User: The target is a bacterial protein-tyrosine-phosphatase, with this sequence: MHSPYGILFVCLGNLCRSPLAEGLFRAQLEEDESLRARLLVDSCGTGEWHVGKPPHIESQNVARSFGIDISAQRARRLSSEDTKDFSLFIAMDRANKNDIQSMLGEGIKVHCLREFDPERSPSDRDALDVPDPYFGAVDGFKEVAIIINRSIEPLLEHIRQELAE

The starting minibinder has this sequence: QEFTEESIDRFLANFPDISPELRREVRENLRAEIAEVNALPDDDRRRALSVLGEQTYVSVWDAMQAQ

The predicted pose of the binder on its target:
Amino acid sequence: MHSPYGILFVCLGNLCRSPLAEGLFRAQLEEDESLRARLLVDSCGTGEWHVGKPPHIESQNVARSFGIDISAQRARRLSSEDTKDFSLFIAMDRANKNDIQSMLGEGIKVHCLREFDPERSPSDRDALDVPDPYFGAVDGFKEVAIIINRSIEPLLEHIRQELAE
Amino acid sequence: QEFTEESIDRFLANFPDISPELRREVRENLRAEIAEVNALPDDDRRRALSVLGEQTYVSVWDAMQAQ
């Protein structure tokens, strides 16, 4: 049997953005059972001081408002072993992308999630980043979830195209 | 400028049950750290704030769970 197509969402700590991205991605897959059966989905962080922690409480709250429960996720660090199971690495921001490439090499298929954001201005490189909500404005976690959620369907279409080839 | 007492207040709002003593300690620590971060160039500042936010959140979360 062949391994599934692995997708790994990556941020700094695996507490706020990438757990939420994993959860929202899984939720959208519920409507496509055959695709879901072919995918391996996970998230991790580039830092290690958070390993074993659950997602940020506000990320859990925001996920719950979308009807999903991410509370069972636990932070883990990106490892060179992840290249064995994961074919596509999705960075939450440009710094995460740089970290993935530094840790795993330049041959890794890596995209910033917001490359798939239909509302992103293509000429604004800062718009490639999903903002980190720790010190942000009011409703920062909700804004993060909205950005992530709207980026997922174009990402799924990209994946469908890769699987059809 | 953009990372001020209001920013610290928003961060602390994530911990409504924090003790007054721990809240004071976290605020004092964040004041000192944010002052250093605000002095950085924009790209360096954004990453430094992300690291500070995540490290502080985990430290506070651990302190509150250990009670």

What is the site like?

Reply: It is mostly loops. The target offers Leu12, Gly13 and Leu15, a stretch from Trp49 to His56, and another from Asp132 to Phe141, along with the charged Arg94, Asp99, Asp126 and Asp129. Nothing here comes from an experiment: all structures and effects on binding are computed. The starting binder has no reliably predicted position on the target.

User: What does swapping the binder's asparagine 14 to aspartate do to the strength of the complex?

Reply: Nothing notable, by prediction. The swap puts a negative charge on the first helix, but neither version docks convincingly, so there are no contacts to compare. Asn14 stays.

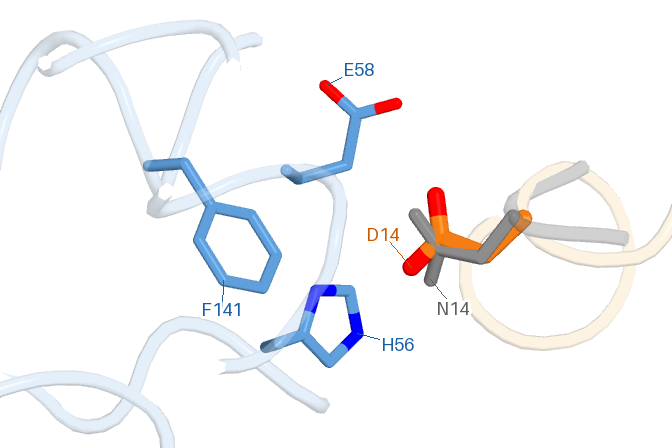
Asparagine 14 to aspartate, with the old side chain gray, the new one orange, and target His56, Glu58 and Phe141 blue. Only one of the repeated predictions is pictured each time, with dashes for its possible hydrogen bonds; only those that persist from model to model count as bonds in the text.

User: Does changing phenylalanine 11 to isoleucine in the starting design enhance binding?

Reply: No, it reduces predicted binding. An aromatic ring in the first helix gives way to a smaller, branched side chain. With the binder's placement uncertain before and after, no particular contact can be blamed. Phe11 stays.

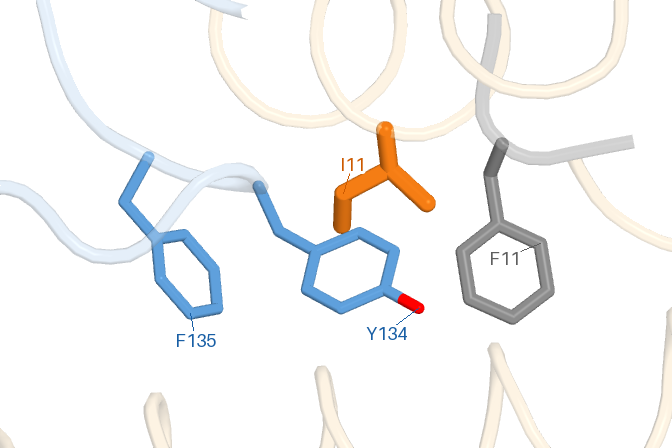
Phenylalanine 11 to isoleucine, with target Tyr134 and Phe135.

User: Is complex formation favoured or disfavoured by taking the binder's phenylalanine 3 to leucine?

Reply: Strongly favoured, in the prediction. The binder now has a credible position, with Leu3, in a loop, resting against target Phe135. Leucine is still hydrophobic but less bulky, so it may fit that ring better, though there is no dependable earlier structure to check against. This becomes the best design so far.

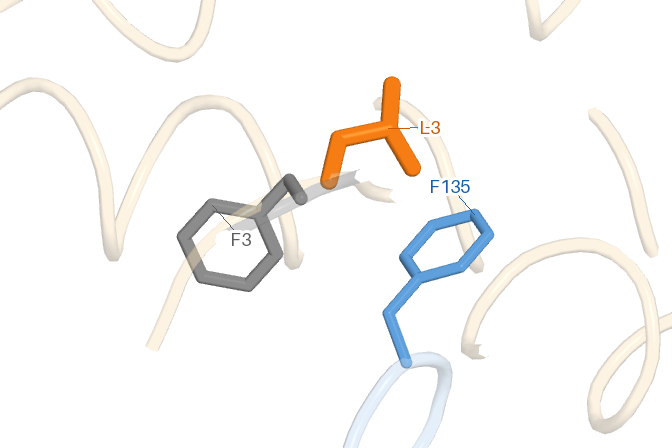
Phenylalanine 3 to leucine, with target Phe135.

User: Building on that, what does leucine 49 to isoleucine in the binder do to the complex?

Reply: It is predicted to weaken it. Either residue, in the third helix, lies against target Phe135, but binder Asp43 loses its salt bridge to target Arg94 and also its proximity to the like-charged target Asp126. Isoleucine branches close to the backbone, which may shift this end of the helix. Leu49 stays.

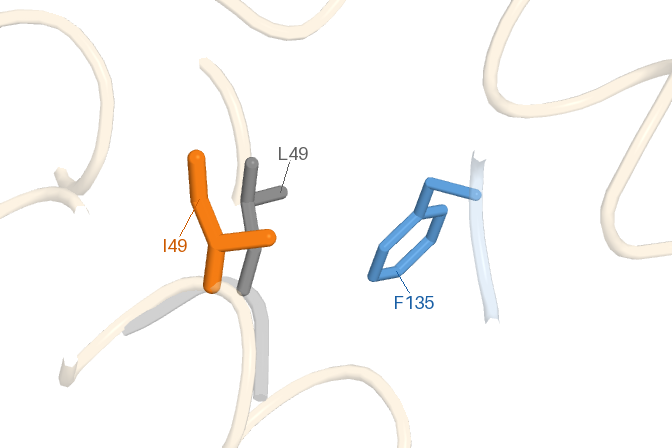
Leucine 49 to isoleucine, with target Phe135.

User: Does the binder hold on better with arginine 24 changed to alanine?

Reply: No, computed binding is essentially unaltered. This position in the second helix makes no lasting contact with the target in either form, which probably explains why its long, charged side chain is dispensable. The swap is not kept.

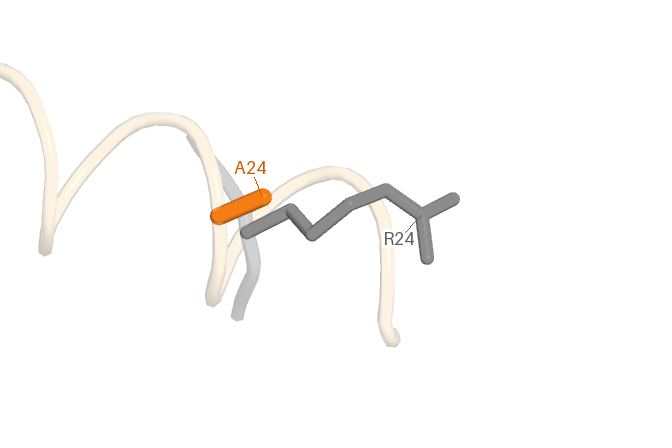
Arginine 24 to alanine, with no target residue near enough to show.

User: Does the binder swap isoleucine 34 to arginine favour or disfavour the complex?

Reply: It favours the modelled complex. Neither residue, in the second helix, steadily touches the target, so the contacts do not explain the gain. Arg34 joins Leu3 in the best design so far.

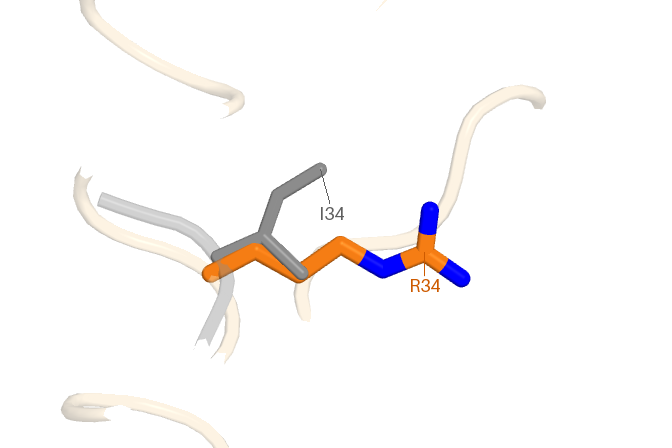
Isoleucine 34 to arginine, with no target residue within drawing range.

User: How does the strength of the complex respond to arginine 47 to serine in the binder?

Reply: It is expected to fall. Arg47, in the third helix, forms a salt bridge with target Asp99, whereas the short, neutral serine finds no regular partner. Losing that charge pair is the likely cost, and Arg47 stays.

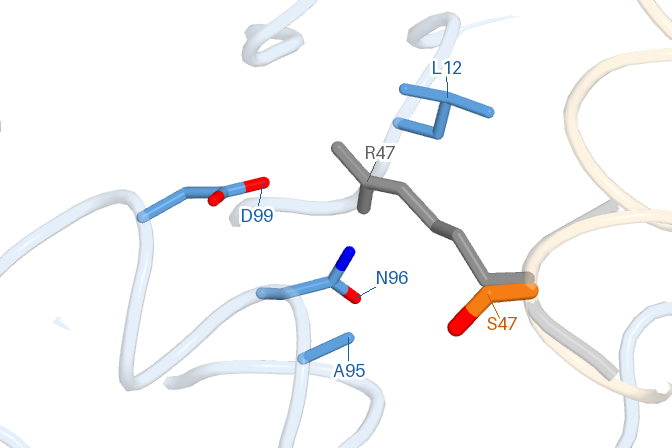
Arginine 47 to serine, with target Leu12, Ala95, Asn96 and Asp99.

User: The next step takes the binder's tryptophan 61 to phenylalanine. Does that enhance binding?

Reply: No, predicted binding is about the same. Both rings reach from the third helix to target Lys53 and Pro54, so the smaller one appears sufficient. Nearby, binder Tyr57 trades its packing against target Leu15 for a hydrogen bond to the backbone of target Ile57, and binder Val58 loses touch with target Lys53. Trp61 stays.

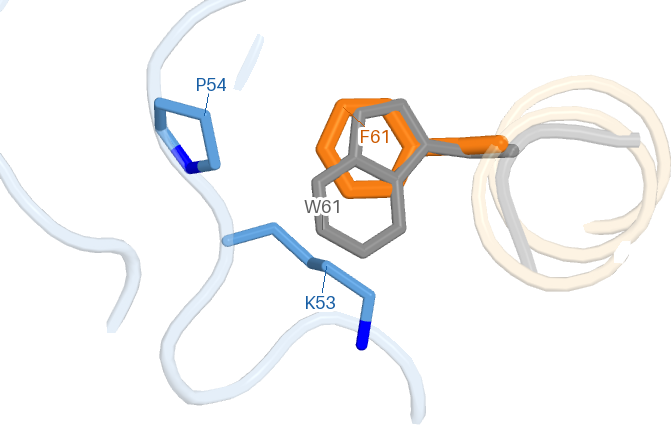
Tryptophan 61 to phenylalanine, with target Lys53 and Pro54.

User: Is association favoured or disfavoured by changing the binder's arginine 10 to histidine?

Reply: Neither, as modelled. From the first helix, both residues hydrogen-bond to the backbone of target Gly136 and lean on target Ala137 and Val138. These partners are uncharged, so arginine's positive charge seems unnecessary here. The best design so far keeps Arg10.

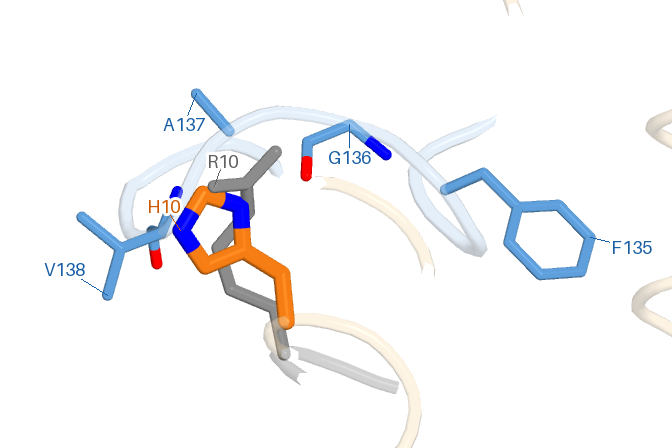
Arginine 10 to histidine, with target Phe135, Gly136, Ala137 and Val138.

User: And what does arginine 10 to tyrosine do to the strength of the complex?

Reply: Nothing notable is predicted. Tyrosine spreads over target Gly136, Ala137, Val138 and Phe141, and its hydrogen bonds go to the backbone of target Gly140 and Phe141 instead of Gly136. Binder Gln1 also gains a hydrogen bond to the backbone of target Phe135. Wider contact brings no clear advantage, so Arg10 remains.

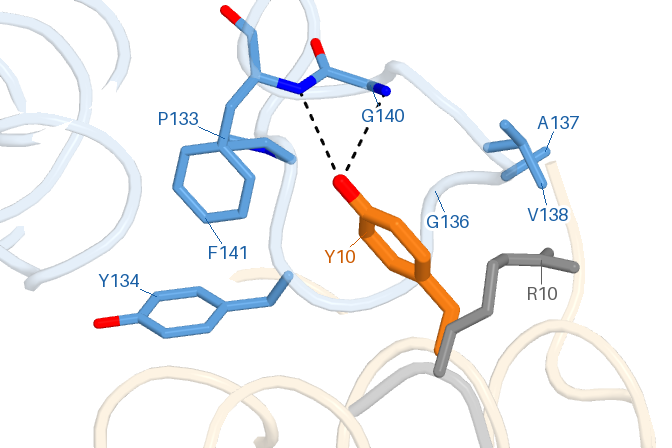
Arginine 10 to tyrosine, with target residues including Gly136, Ala137, Val138, Gly140 and Phe141.

User: Do the binder swaps arginine 47 to proline and glutamate 54 to glutamine together enhance binding?

Reply: No, they reduce predicted binding. Both lie in the third helix. Pro47 merely brushes target Ala95, the salt bridge to target Asp99 is gone, and binder Asp43 loses its bridge to target Arg94. Proline may also distort the helix. Gln54 keeps glutamate's hydrogen bonds to target His50 and Tyr134, adds packing against target Trp49 and removes a negative charge beside target Asp132. The lost bridges are a plausible cause, but the two swaps cannot be judged separately. Neither is kept.

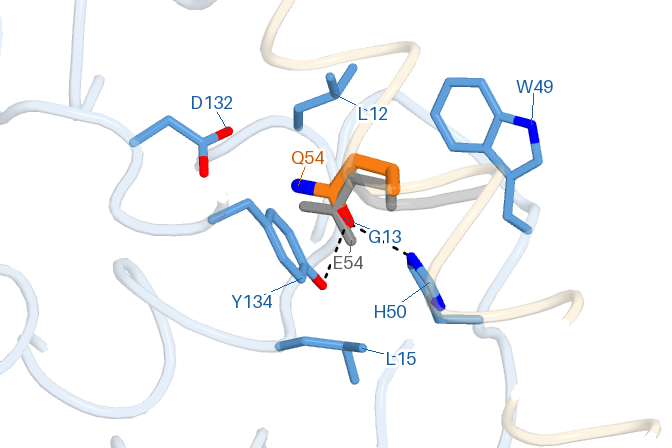
Glutamate 54 to glutamine, with target residues including Leu12, Trp49, His50, Asp132 and Tyr134.

User: Is complex formation favoured or disfavoured by glycine 53 to alanine in the binder?

Reply: Neither; modelled binding hardly moves. Gly53, in the third helix, only grazes target Tyr134 and Phe135, while alanine settles against both. Binder Asn14 gains a hydrogen bond to target His56, and binder Tyr57 meets target His50. However, binder Arg10, Ser50 and Leu52 lose their packing with target Val138, Asp132 and Phe135, respectively. The gains and losses may cancel, and Gly53 stays.

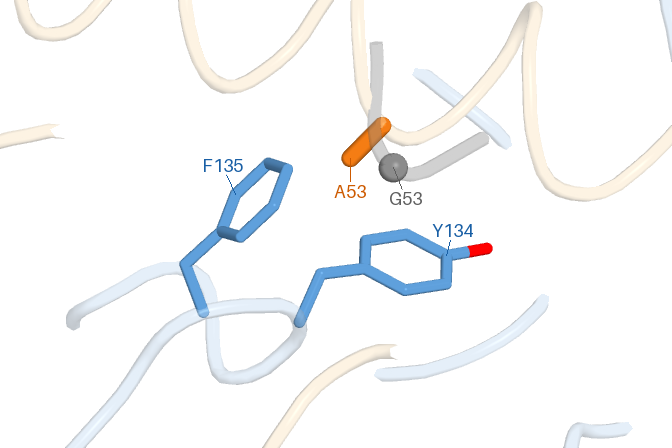
Glycine 53 to alanine, with target Tyr134 and Phe135.

User: What does taking the binder's asparagine 14 to glutamine do to the complex?

Reply: It strengthens it, by prediction. Asn14 simply rests against target His56. Gln14 also hydrogen-bonds to that histidine and to the backbone of target Tyr134, and lies against target Phe141. One extra carbon probably gives the amide the reach it needs. Gln14 enters the best design so far.

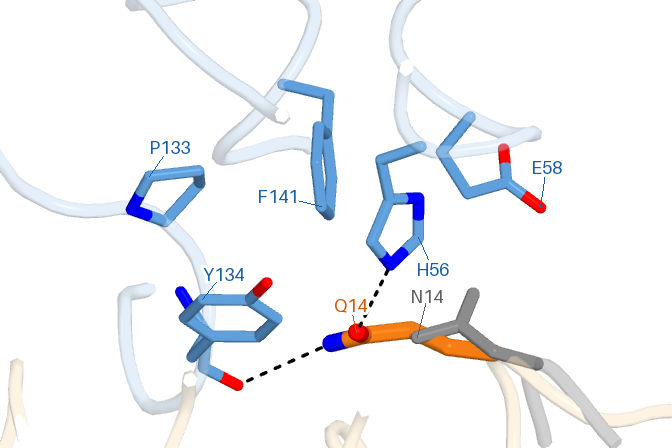
Asparagine 14 to glutamine, with target His56, Glu58, Pro133, Tyr134 and Phe141.

User: Does glutamate 54 to lysine in the binder enhance binding?

Reply: No, computed binding drops sharply. Glu54 nestles among target Leu12, Trp49, His50 and Tyr134, hydrogen-bonding to the last two. With lysine, the binder no longer has a dependable position. Although target Asp132 is close, lysine is longer and cannot accept hydrogen bonds when charged, so it may suit this pocket poorly. Glu54 stays.

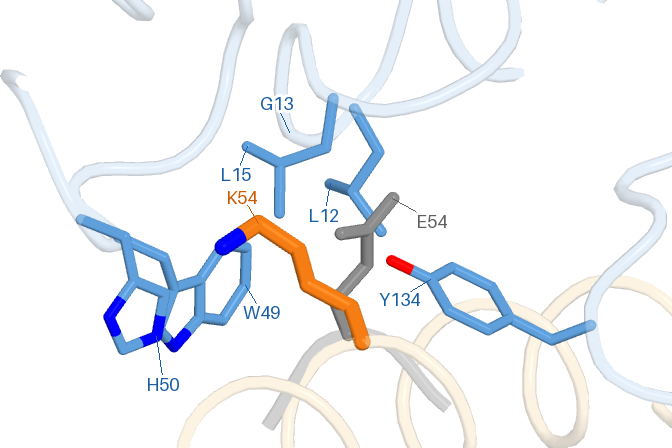
Glutamate 54 to lysine, with target Leu12, Gly13, Leu15, Trp49, His50 and Tyr134.

User: Is the complex favoured or disfavoured by pairing the binder swaps arginine 46 to lysine and valine 58 to alanine?

Reply: Favoured, as modelled. In the third helix, Lys46 keeps arginine's salt bridge to target Asp126 and adds one to target Asp129, while still near the positive target Arg94. Further along, Ala58 gives up valine's packing against target His50 and Lys53, only skimming target Trp49 and His50, and binder Tyr57 now meets that histidine. Either swap could supply the gain, and both are carried forward.

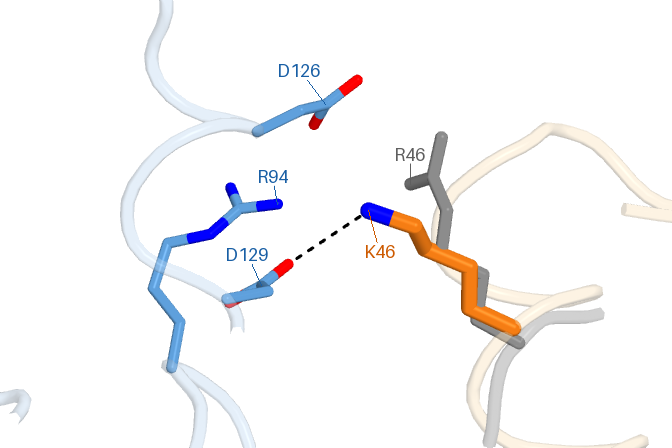
Arginine 46 to lysine, with target Arg94, Asp126 and Asp129.

User: What do the binder swaps serine 7 to phenylalanine and glutamate 54 to asparagine do to the strength of the complex?

Reply: They are predicted to weaken it greatly. In the first helix, Phe7 touches target Phe135, as serine does. The shorter Asn54 keeps the hydrogen bond to target His50 but loses those to target Tyr134 and the backbone of target Gly13. Binder Gln14 also parts from target Phe141. Lost reach at 54 may matter, though the added bulk at 7 could contribute. Neither swap is kept.

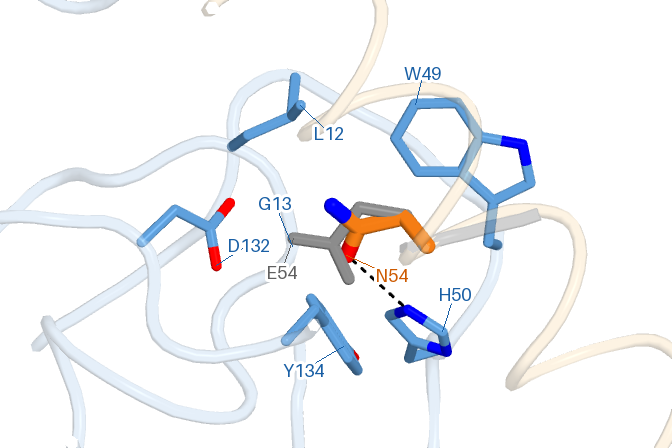
Glutamate 54 to asparagine, with target Leu12, Gly13, Trp49, His50, Asp132 and Tyr134.

User: Which design is best overall?

Reply: The one carrying Leu3, Gln14, Arg34, Lys46 and Ala58. It is predicted to bind far better than the start, with a confidently modelled interface. Its sequence is: QELTEESIDRFLAQFPDISPELRREVRENLRAERAEVNALPDDDRKRALSVLGEQTYASVWDAMQAQ

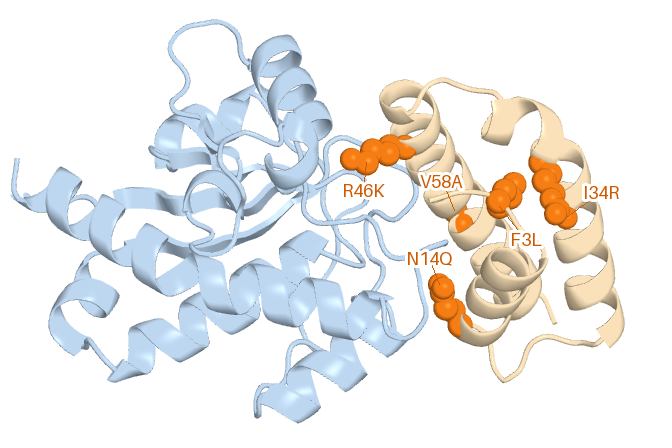
The final complex, with the target pale blue, the binder pale orange and the changed side chains as orange spheres.

User: What does this target want from a binder?

Reply: The predictions favour hydrophobic side chains around target Phe135, supplied by binder Leu3, Phe11, Leu30, Leu49 and Leu52. They also favour polar side chains long enough to reach several hydrogen-bond partners: glutamate at 54 for target Gly13, His50 and Tyr134, and glutamine at 14 for target His56 and Tyr134. Binder Asp43, Lys46 and Arg47 provide complementary charges for target Arg94, the Asp126 and Asp129 pair, and Asp99, respectively. Aromatic rings at binder positions 57 and 61 cover the target loop from His50 to His56.

Binder position 10 tolerates histidine or tyrosine, and 61 tolerates phenylalanine. The predictions argue against isoleucine at 11 or 49, against giving up the salt bridge at 47, and especially against lysine at 54.